# Nanobody substitutions against a RelE/ParE family toxin

The target was a type II toxin-antitoxin system RelE/ParE family toxin.

Target sequence: MIRSFANKQTKNVFLGIREKTVPDHLVTRARAKLDRINYAKELRDLNTPTGNRLERLVGVREERYSIRVSRGWRICFTWKDGDALNVDLNNHYK

Starting nanobody (VHH) sequence: QVQLVESGGGLVQAGDSLRLACAASGITISTYDMGWFRQAPGKEREYIARISSVGSYTYYADSVKGRYTISRDNAKNTAYLQMNSLKPEDTANYYCAAQSRALLEDVGFKADYWGQGTQVTVSS

In silico complex, binder last:
């Protein structure tokens, strides 16, 4: 379950509140991915669908992961005890 | 004024199918989880199904799993419940409900809005 967000942008996308900084064509897909994180019972649930490209982020102390929303857009989150913390919809370049 | 209006109930035989619709006005359901409940005479209201705001997550109670399918059409501002292989014990008043994402919790469905209900009667 999602317990916290890294920023207001990500929280507003999850709640369905309009965000100018997130392209409209991504909003529905981003909310679908946030739903999967919110309702996931265990981390391996996020291996499906394979387009998620679930990755563990290196160089951080927490168990921090990302899933892909679209080209250039990912959702990053810390996974702890069945919960997602510090959830962050962002456009990191990879 | 927010309204949820159920339709599609009626009298059917055991083994039949029905499709319920829940048409919303006064809200845009694309930002709500939608749920279905039922209440048989003399019994407590039962939480039977949920669909998340964009349809990526569904829940079913064990009593209906495999027989019922919840869906939504956000463009029509409507949620649906497809009920197959109906049994006499499915006889109840069926209610749709809407929950704001701001009220999402681990412990079930906390509705902001309720429909008035539609009766489903399944004869043996």
């Amino acid at each position: 379950m999602i317990r916290s967000f890294a920023n207001k942008q990500t929280k507003n996308v999850f709640l369905g509140i309009r965000e100018k900084t997130v392209p409209d064509h991504l909003v529905t897909r981003a909310r679908a991915k946030l739903d999967r994180i919110n309702y996931a019972k265990e981390l391996r649930d996020l291996n499906t669908p394979t387009g998620n490209r679930l990755e563990r982020l290196v160089g951080v102390r927490e168990e921090r992961y990302s899933i892909r929303v679209s080209r250039g857009w990912r959702i990053c989150f810390t996974w702890k005890d069945g919960d997602a913390l510090n959830v962050d919809l962002n456009n990191h370049y990879k | 004024q927010v309204q949820l209006v159920e339709s599609g109930g009626g009298l059917v035989q055991a083994g039949d199918s029905l499709r319920l619709a829940c048409a919303a006005s006064g809200i845009t359901i694309s930002t709500y989880d939608m749920g279905w409940f039922r209440q048989a005479p003399g019994k407590e209201r039962e939480y039977i199904a949920r669909i998340s705001s964009v349809g990526s997550y569904t829940y079913y109670a064990d009593s209906v799993k495999g027989r019922y399918t919840i869906s939504r059409d956000n463009a029509k501002n409507t949620a649906y419940l497809q009920m197959n292989s109906l049994k006499p014990e499915d006889t109840a008043n069926y209610y749709c409900a809407a929950q704001s994402r701001a009220l999402l919790e681990d412990v079930g469905f906390k509705a902001d809005y309720w429909g008035q209900g539609t009766q489903v009667t399944v004869s043996s």

All structures and outcomes described here were predicted computationally, and none was checked by experiment.

1. The first candidate combined Val54 to Phe in the binder's CDR2 with Arg101 to Leu in CDR3. It ranked higher than the starting design and became the current lead. Val54 had rested against the target's helical Arg31 and Ala32; the larger Phe54 also reached target Thr28 and Asp35, and its backbone hydrogen-bonded to Asp35. Leu101 stayed against target Phe14 but gave up the arginine's hydrogen bond to that residue's backbone, its contact with Leu15 and its salt bridge with Asp35. Nearby, binder Asp33 settled against target Tyr39, close to the like-charged Asp35. Better nonpolar packing may have outweighed the polar losses, although this candidate could not separate the two substitutions.

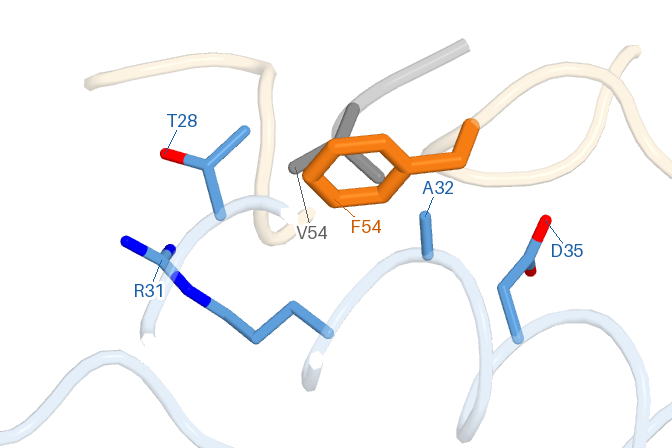
Val54 to Phe beside target Thr28, Arg31, Ala32 and Asp35, with the old side chain in gray, the new one in orange and target residues in blue. Here and below, any dashes link polar atoms that lie close in one sampled model; a bond that most other predictions lack is treated as absent in the text.

2. Changing binder Phe54 to Trp was predicted to weaken binding greatly. The phenylalanine had lain along target Thr28, Arg31, Ala32 and Asp35, whereas the tryptophan candidate could not be placed reliably on the target. The double ring may have been too large for this stretch of helix, and Phe54 was kept.

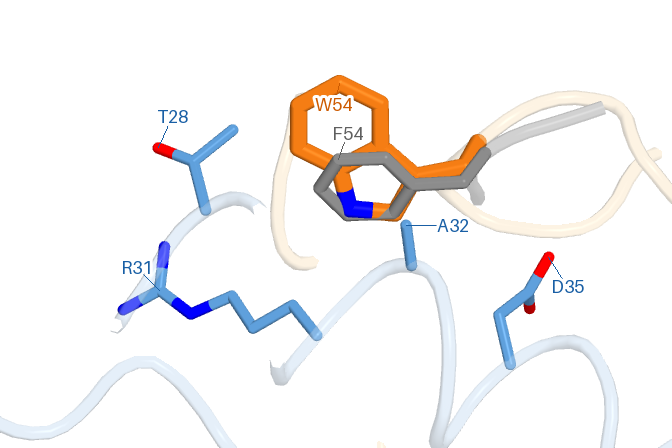
Phe54 to Trp, with target Thr28, Arg31, Ala32 and Asp35.

3. With Asp106 to Gly in CDR3, the nanobody was expected to be a much weaker binder than the current lead. Asp106 had formed a salt bridge with target Arg3, and no dependable complex emerged without it. Glycine removes the charge and makes a loop more flexible, either of which could have contributed. The aspartate stayed.

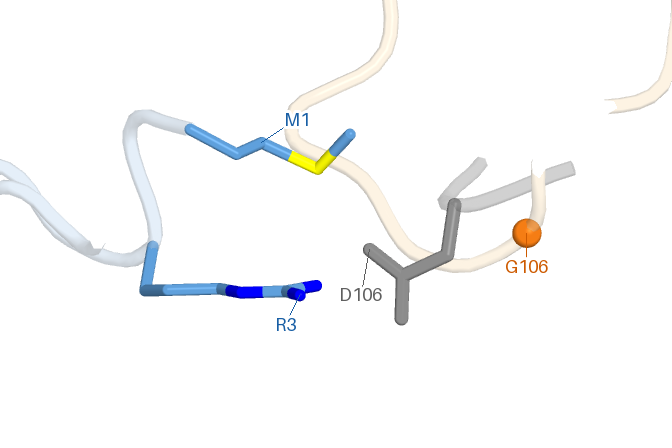
Asp106 to Gly, laid onto the earlier design's pose near target Met1 and Arg3.

4. Asp33 to Ser, in the binder's CDR1, ranked lower and was dropped. Serine removed the like-charge pairing with target Asp35, but it only grazed target Tyr39, which the aspartate had both hydrogen-bonded to and packed against. Binder Leu103 gained contacts with target Phe5, Lys11 and Phe14, while other contacts disappeared, including that of binder Leu101 with Phe14. The hold on Tyr39 appeared to be worth more than relief from the repulsion.

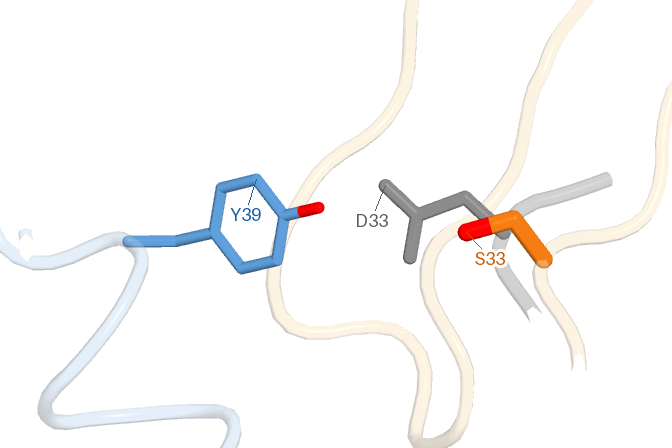
Asp33 to Ser next to target Tyr39.

5. Substituting binder Phe54 to Pro was expected to hurt considerably, and the current lead stood. No trustworthy binding arrangement was found. Proline lacks both the aromatic ring that had covered the target helix and a backbone amide hydrogen, so it plausibly sacrificed the packing along with the backbone hydrogen bond to target Asp35.

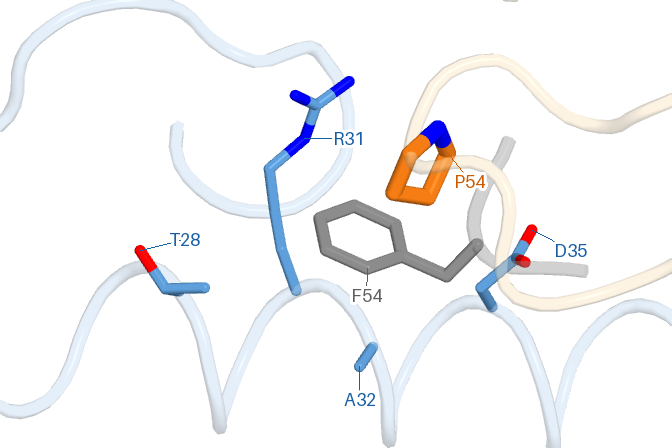
Phe54 to Pro, shown with target Thr28, Arg31, Ala32 and Asp35.

6. The candidate carrying Asp106 to Trp in CDR3 ranked far below the current lead and was set aside. Its position on the target was uncertain. Tryptophan and glycine lie at opposite extremes of size, yet neither can form the salt bridge with target Arg3, which suggested that the lost negative charge was their shared problem.

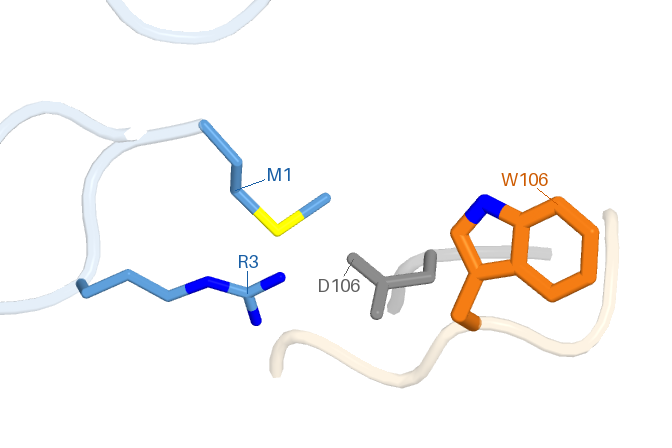
Asp106 to Trp, superimposed on the earlier design's pose with target Met1 and Arg3.

7. Ala102 to Ile, also in the binder's CDR3, was predicted to weaken binding and was not adopted. Alanine had only brushed target Leu15, and isoleucine found no consistent contact with the target. The extra hydrophobic bulk thus added no packing, though so small a change in contacts did not clearly explain the decline.

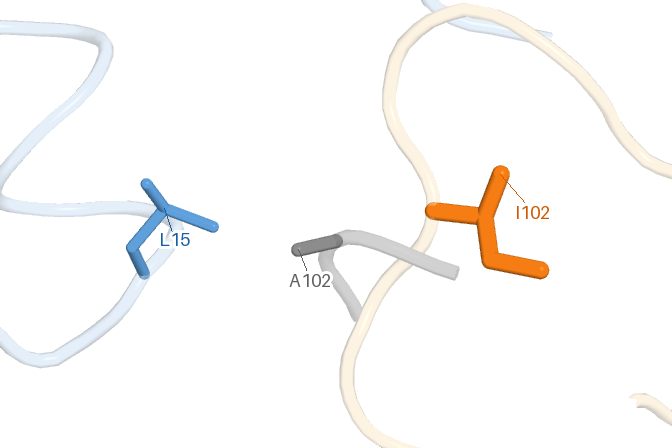
Ala102 to Ile near target Leu15.

8. With Ser56 to Ala in CDR2, the nanobody was expected to be a stronger binder, and this candidate became the current lead. Alanine kept the backbone hydrogen bond to target Asp35 and the packing against Asp35 and Arg36, while losing the hydroxyl's bonds to the side chain and backbone of Asp35. No new contact accounted for the gain. One possibility was that Asp35 already had enough partners in CDR2, so the hydroxyl did not repay the cost of removing it from water.

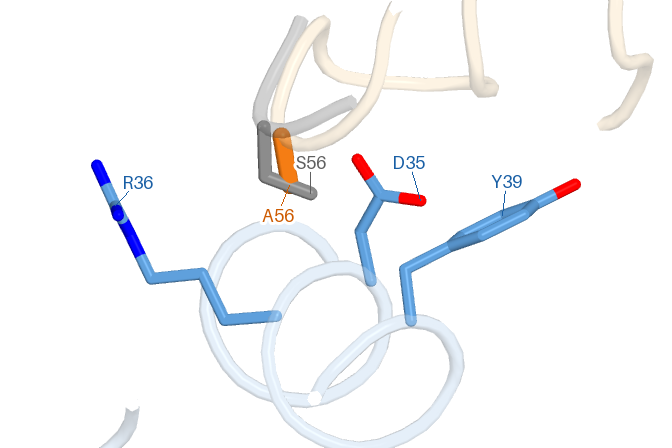
Ser56 to Ala, with target Asp35, Arg36 and Tyr39.

9. Thr31 to Val in CDR1 and Tyr57 to Trp in CDR2 were together expected to hurt badly, and neither was kept. Binder Thr31 had made only glancing contact with target Leu15, Gly16 and Arg31, while binder Tyr57 had leaned on target Tyr39. The candidate gave no reliable complex. The lost hydroxyl at position 31, the larger ring at position 57, or both could have been responsible.

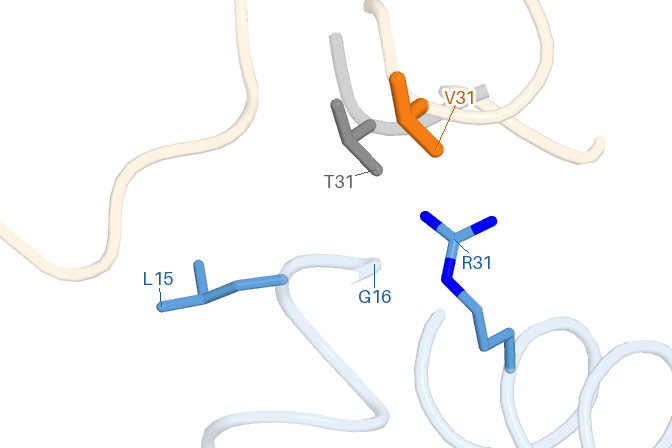
Thr31 to Val beside target Leu15, Gly16 and Arg31.

10. Pairing Asp33 to Val in CDR1 with Arg50 to Pro in CDR2 gave a candidate that ranked far lower and was discarded. Both original binder residues had hydrogen-bonded to target Tyr39, which neither new side chain could do, and the binding mode was left unresolved. Proline might also have distorted the strand leading into the CDR2 loop, but the individual effects could not be told apart.

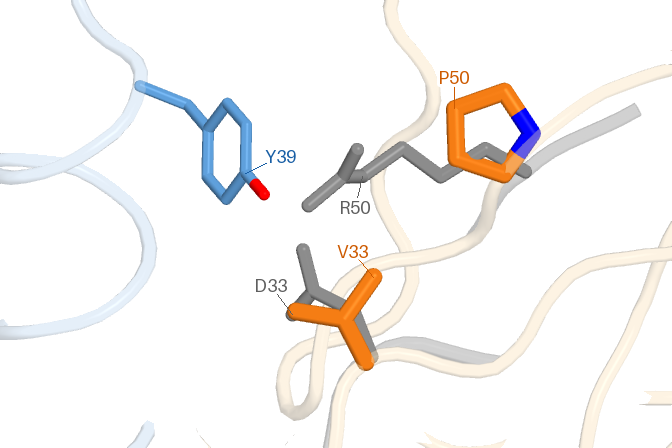
Asp33 to Val and Arg50 to Pro, laid onto the earlier design's pose at target Tyr39.

11. Changing binder Phe54 to Arg was predicted to weaken binding sharply, so the phenylalanine again remained. In the current lead it lay against target Arg31, Ala32 and Asp35; with arginine, no convincing placement was found. A flexible, positively charged side chain was probably a poor replacement for a flat nonpolar ring, particularly beside the target's own Arg31.

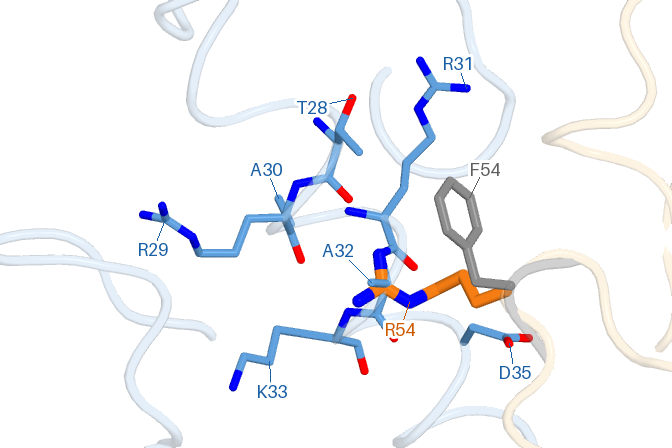
Phe54 to Arg, overlaid on the earlier design's pose with target residues including Thr28, Arg31, Ala32 and Asp35.

12. The nanobody with Leu104 to Trp in CDR3 was expected to be a weaker binder and was not carried forward. Leucine had sat at the fringe of target Met1 and Arg3, whereas tryptophan packed against Arg3. The contacts alone did not explain the result, which showed that closer packing at the edge of an interface need not improve a design.

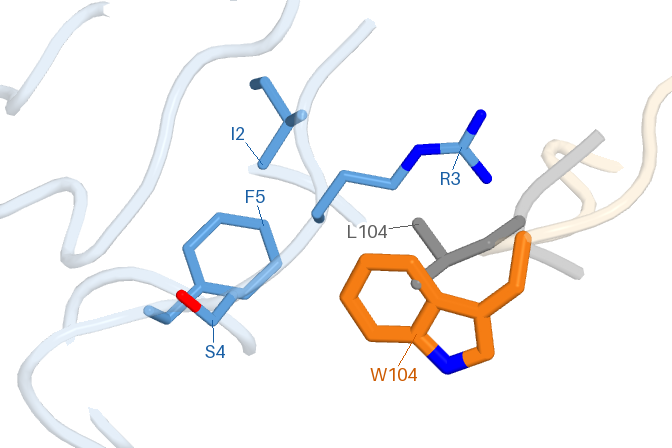
Leu104 to Trp alongside target Ile2, Arg3, Ser4 and Phe5.

13. Ser53 to Gly, in the binder's CDR2, was expected to hurt a great deal, and the serine was retained. Ser53 had hydrogen-bonded to target Asp35, and the glycine candidate had no well-defined position on the target. Unlike the hydroxyl at position 56, this one seemed to be needed, although added loop flexibility could also have played a part.

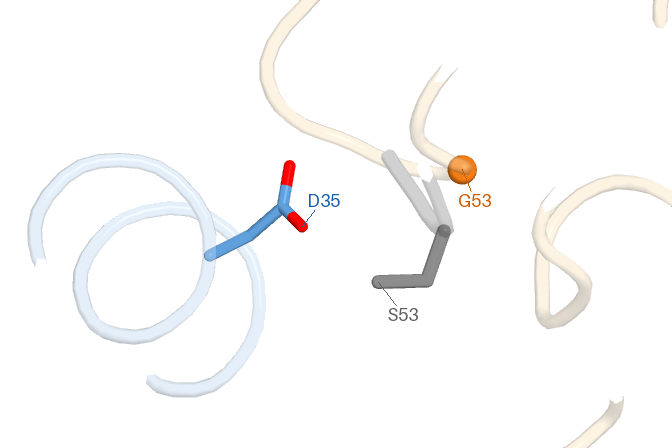
Ser53 to Gly next to target Asp35.

14. The neighboring substitution, Ser52 to Ile, ranked much lower and left the current lead unchanged. Binder Ser52 had linked two target residues, hydrogen-bonding to Asp35 while resting against Tyr39. The isoleucine candidate could not be docked with confidence. Its branched, nonpolar side chain could not supply that hydrogen bond and probably crowded the space.

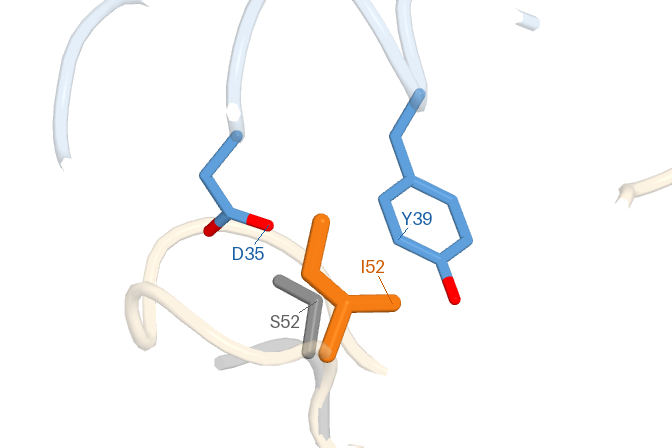
Ser52 to Ile, placed on the earlier design's pose with target Asp35 and Tyr39.

15. Leu101 to Arg, which restored the starting residue in CDR3, was predicted to weaken binding substantially. Arginine kept the packing against target Phe14 and added a salt bridge with Asp35 and hydrogen bonds to the backbones of Phe14 and Arg31. Binder Thr31 also gained packing against target Gly16 and Arg31. These richer contacts did not explain the drop; partly burying a charge beside Phe14 may have cost more than the bonds returned. Leu101 was kept, and this single reversal supported its contribution to the first candidate.

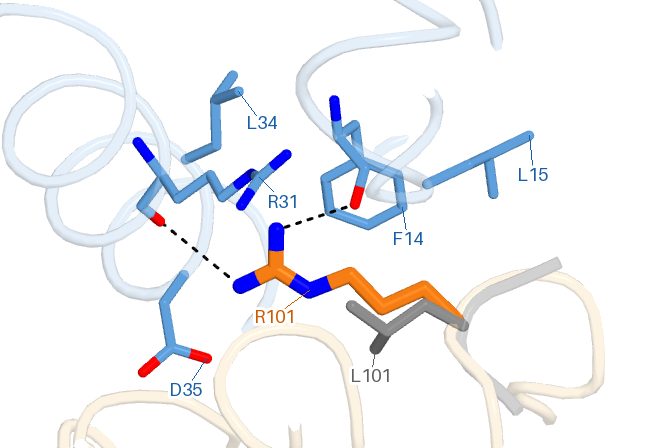
Leu101 to Arg among target Phe14, Leu15, Arg31, Leu34 and Asp35.

16. Thr31 to Ser, in the binder's CDR1, was expected to help, and the candidate became the current lead. Where threonine had only skimmed target Leu15, Gly16 and Arg31, serine hydrogen-bonded to the backbone of Leu15 and to Arg31. Both side chains carry a hydroxyl, so removing the threonine's methyl group probably let it turn toward these partners.

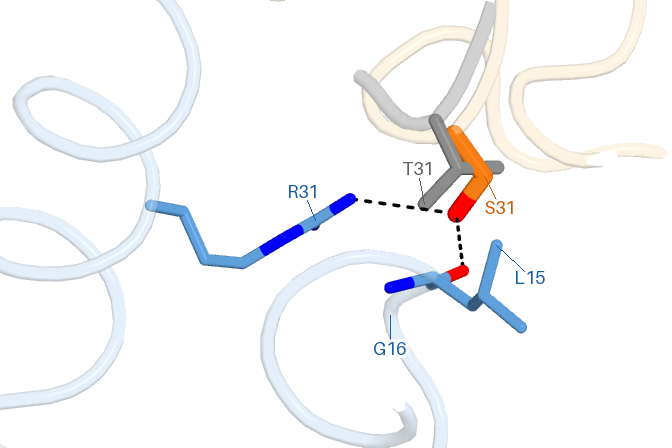
Thr31 to Ser, with target Leu15, Gly16 and Arg31.

17. A candidate combining Ser31 to Ile in CDR1 with Phe54 to Tyr in CDR2 was expected to be a far weaker binder and was rejected. Ile31 lost both of the serine's hydrogen bonds and scarcely reached target Leu15 and Gly16, and binder Ser30 lost its bonds to target Arg31 as well. Tyr54 reproduced the phenylalanine's contacts. This pointed toward position 31 as the likelier cause, but neither substitution was tried alone.

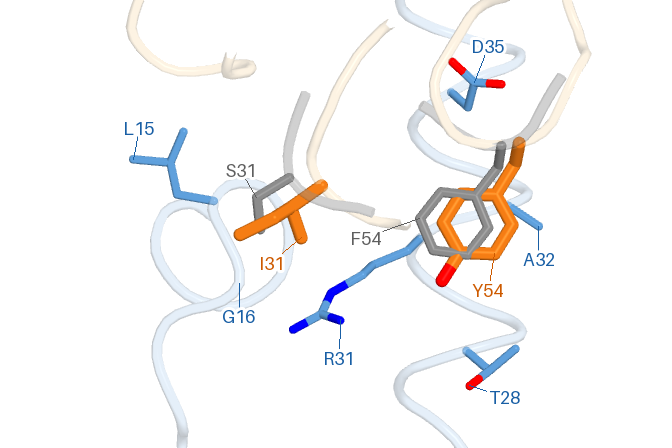
Ser31 to Ile and Phe54 to Tyr, with target Leu15, Gly16, Thr28, Arg31, Ala32 and Asp35.

The best design overall was candidate 16, which carried Thr31 to Ser, Val54 to Phe, Ser56 to Ala and Arg101 to Leu. It ranked far higher than the starting nanobody, and its interface was predicted with confidence.

Final sequence: QVQLVESGGGLVQAGDSLRLACAASGITISSYDMGWFRQAPGKEREYIARISSFGAYTYYADSVKGRYTISRDNAKNTAYLQMNSLKPEDTANYYCAAQSLALLEDVGFKADYWGQGTQVTVSS

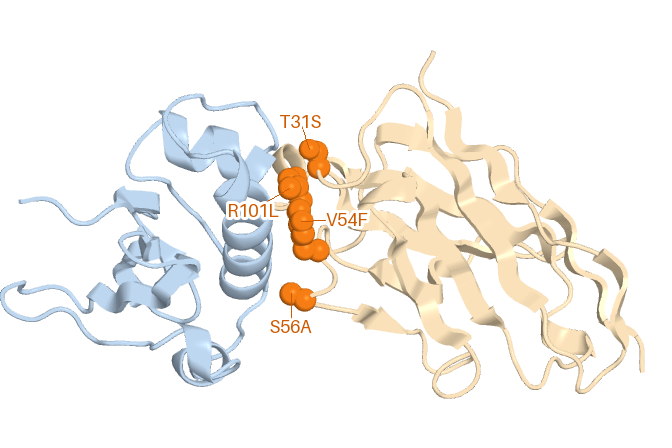
The whole final complex, with the target in pale blue, the binder in pale orange and the side chains that differ from the start as orange spheres.

The predictions favored a binder centered on the target helix running from Arg31 to Tyr39. CDR2 surrounded target Asp35 with hydrogen bonds from the side chains of Ser52 and Ser53 and the backbones of Phe54, Gly55 and Ala56. Small hydroxyl-bearing residues suited binder positions 52 and 53, alanine was preferred to serine at 56, and phenylalanine at 54 far outranked tryptophan, proline and arginine. Target Tyr39 was held by hydrogen bonds from binder Asp33 and Arg50 and by packing from Asp33, Ser52 and Tyr57, although Arg50 and Tyr57 were never varied alone.

Beside that core, the predictions favored a small polar residue at binder position 31, where serine reached the target's Leu15 backbone and joined Ser30 in bonding to target Arg31. At binder position 101 they favored nonpolar leucine against target Phe14. Aspartate was also preferred at binder position 106, even though its salt bridge with target Arg3 was not among the final contacts. The changes they disfavored were added bulk at binder positions 52, 102 and 104, removal of the acidic side chains at 33 and 106, glycine at 53, and arginine at 101, despite the extra polar contacts it offered.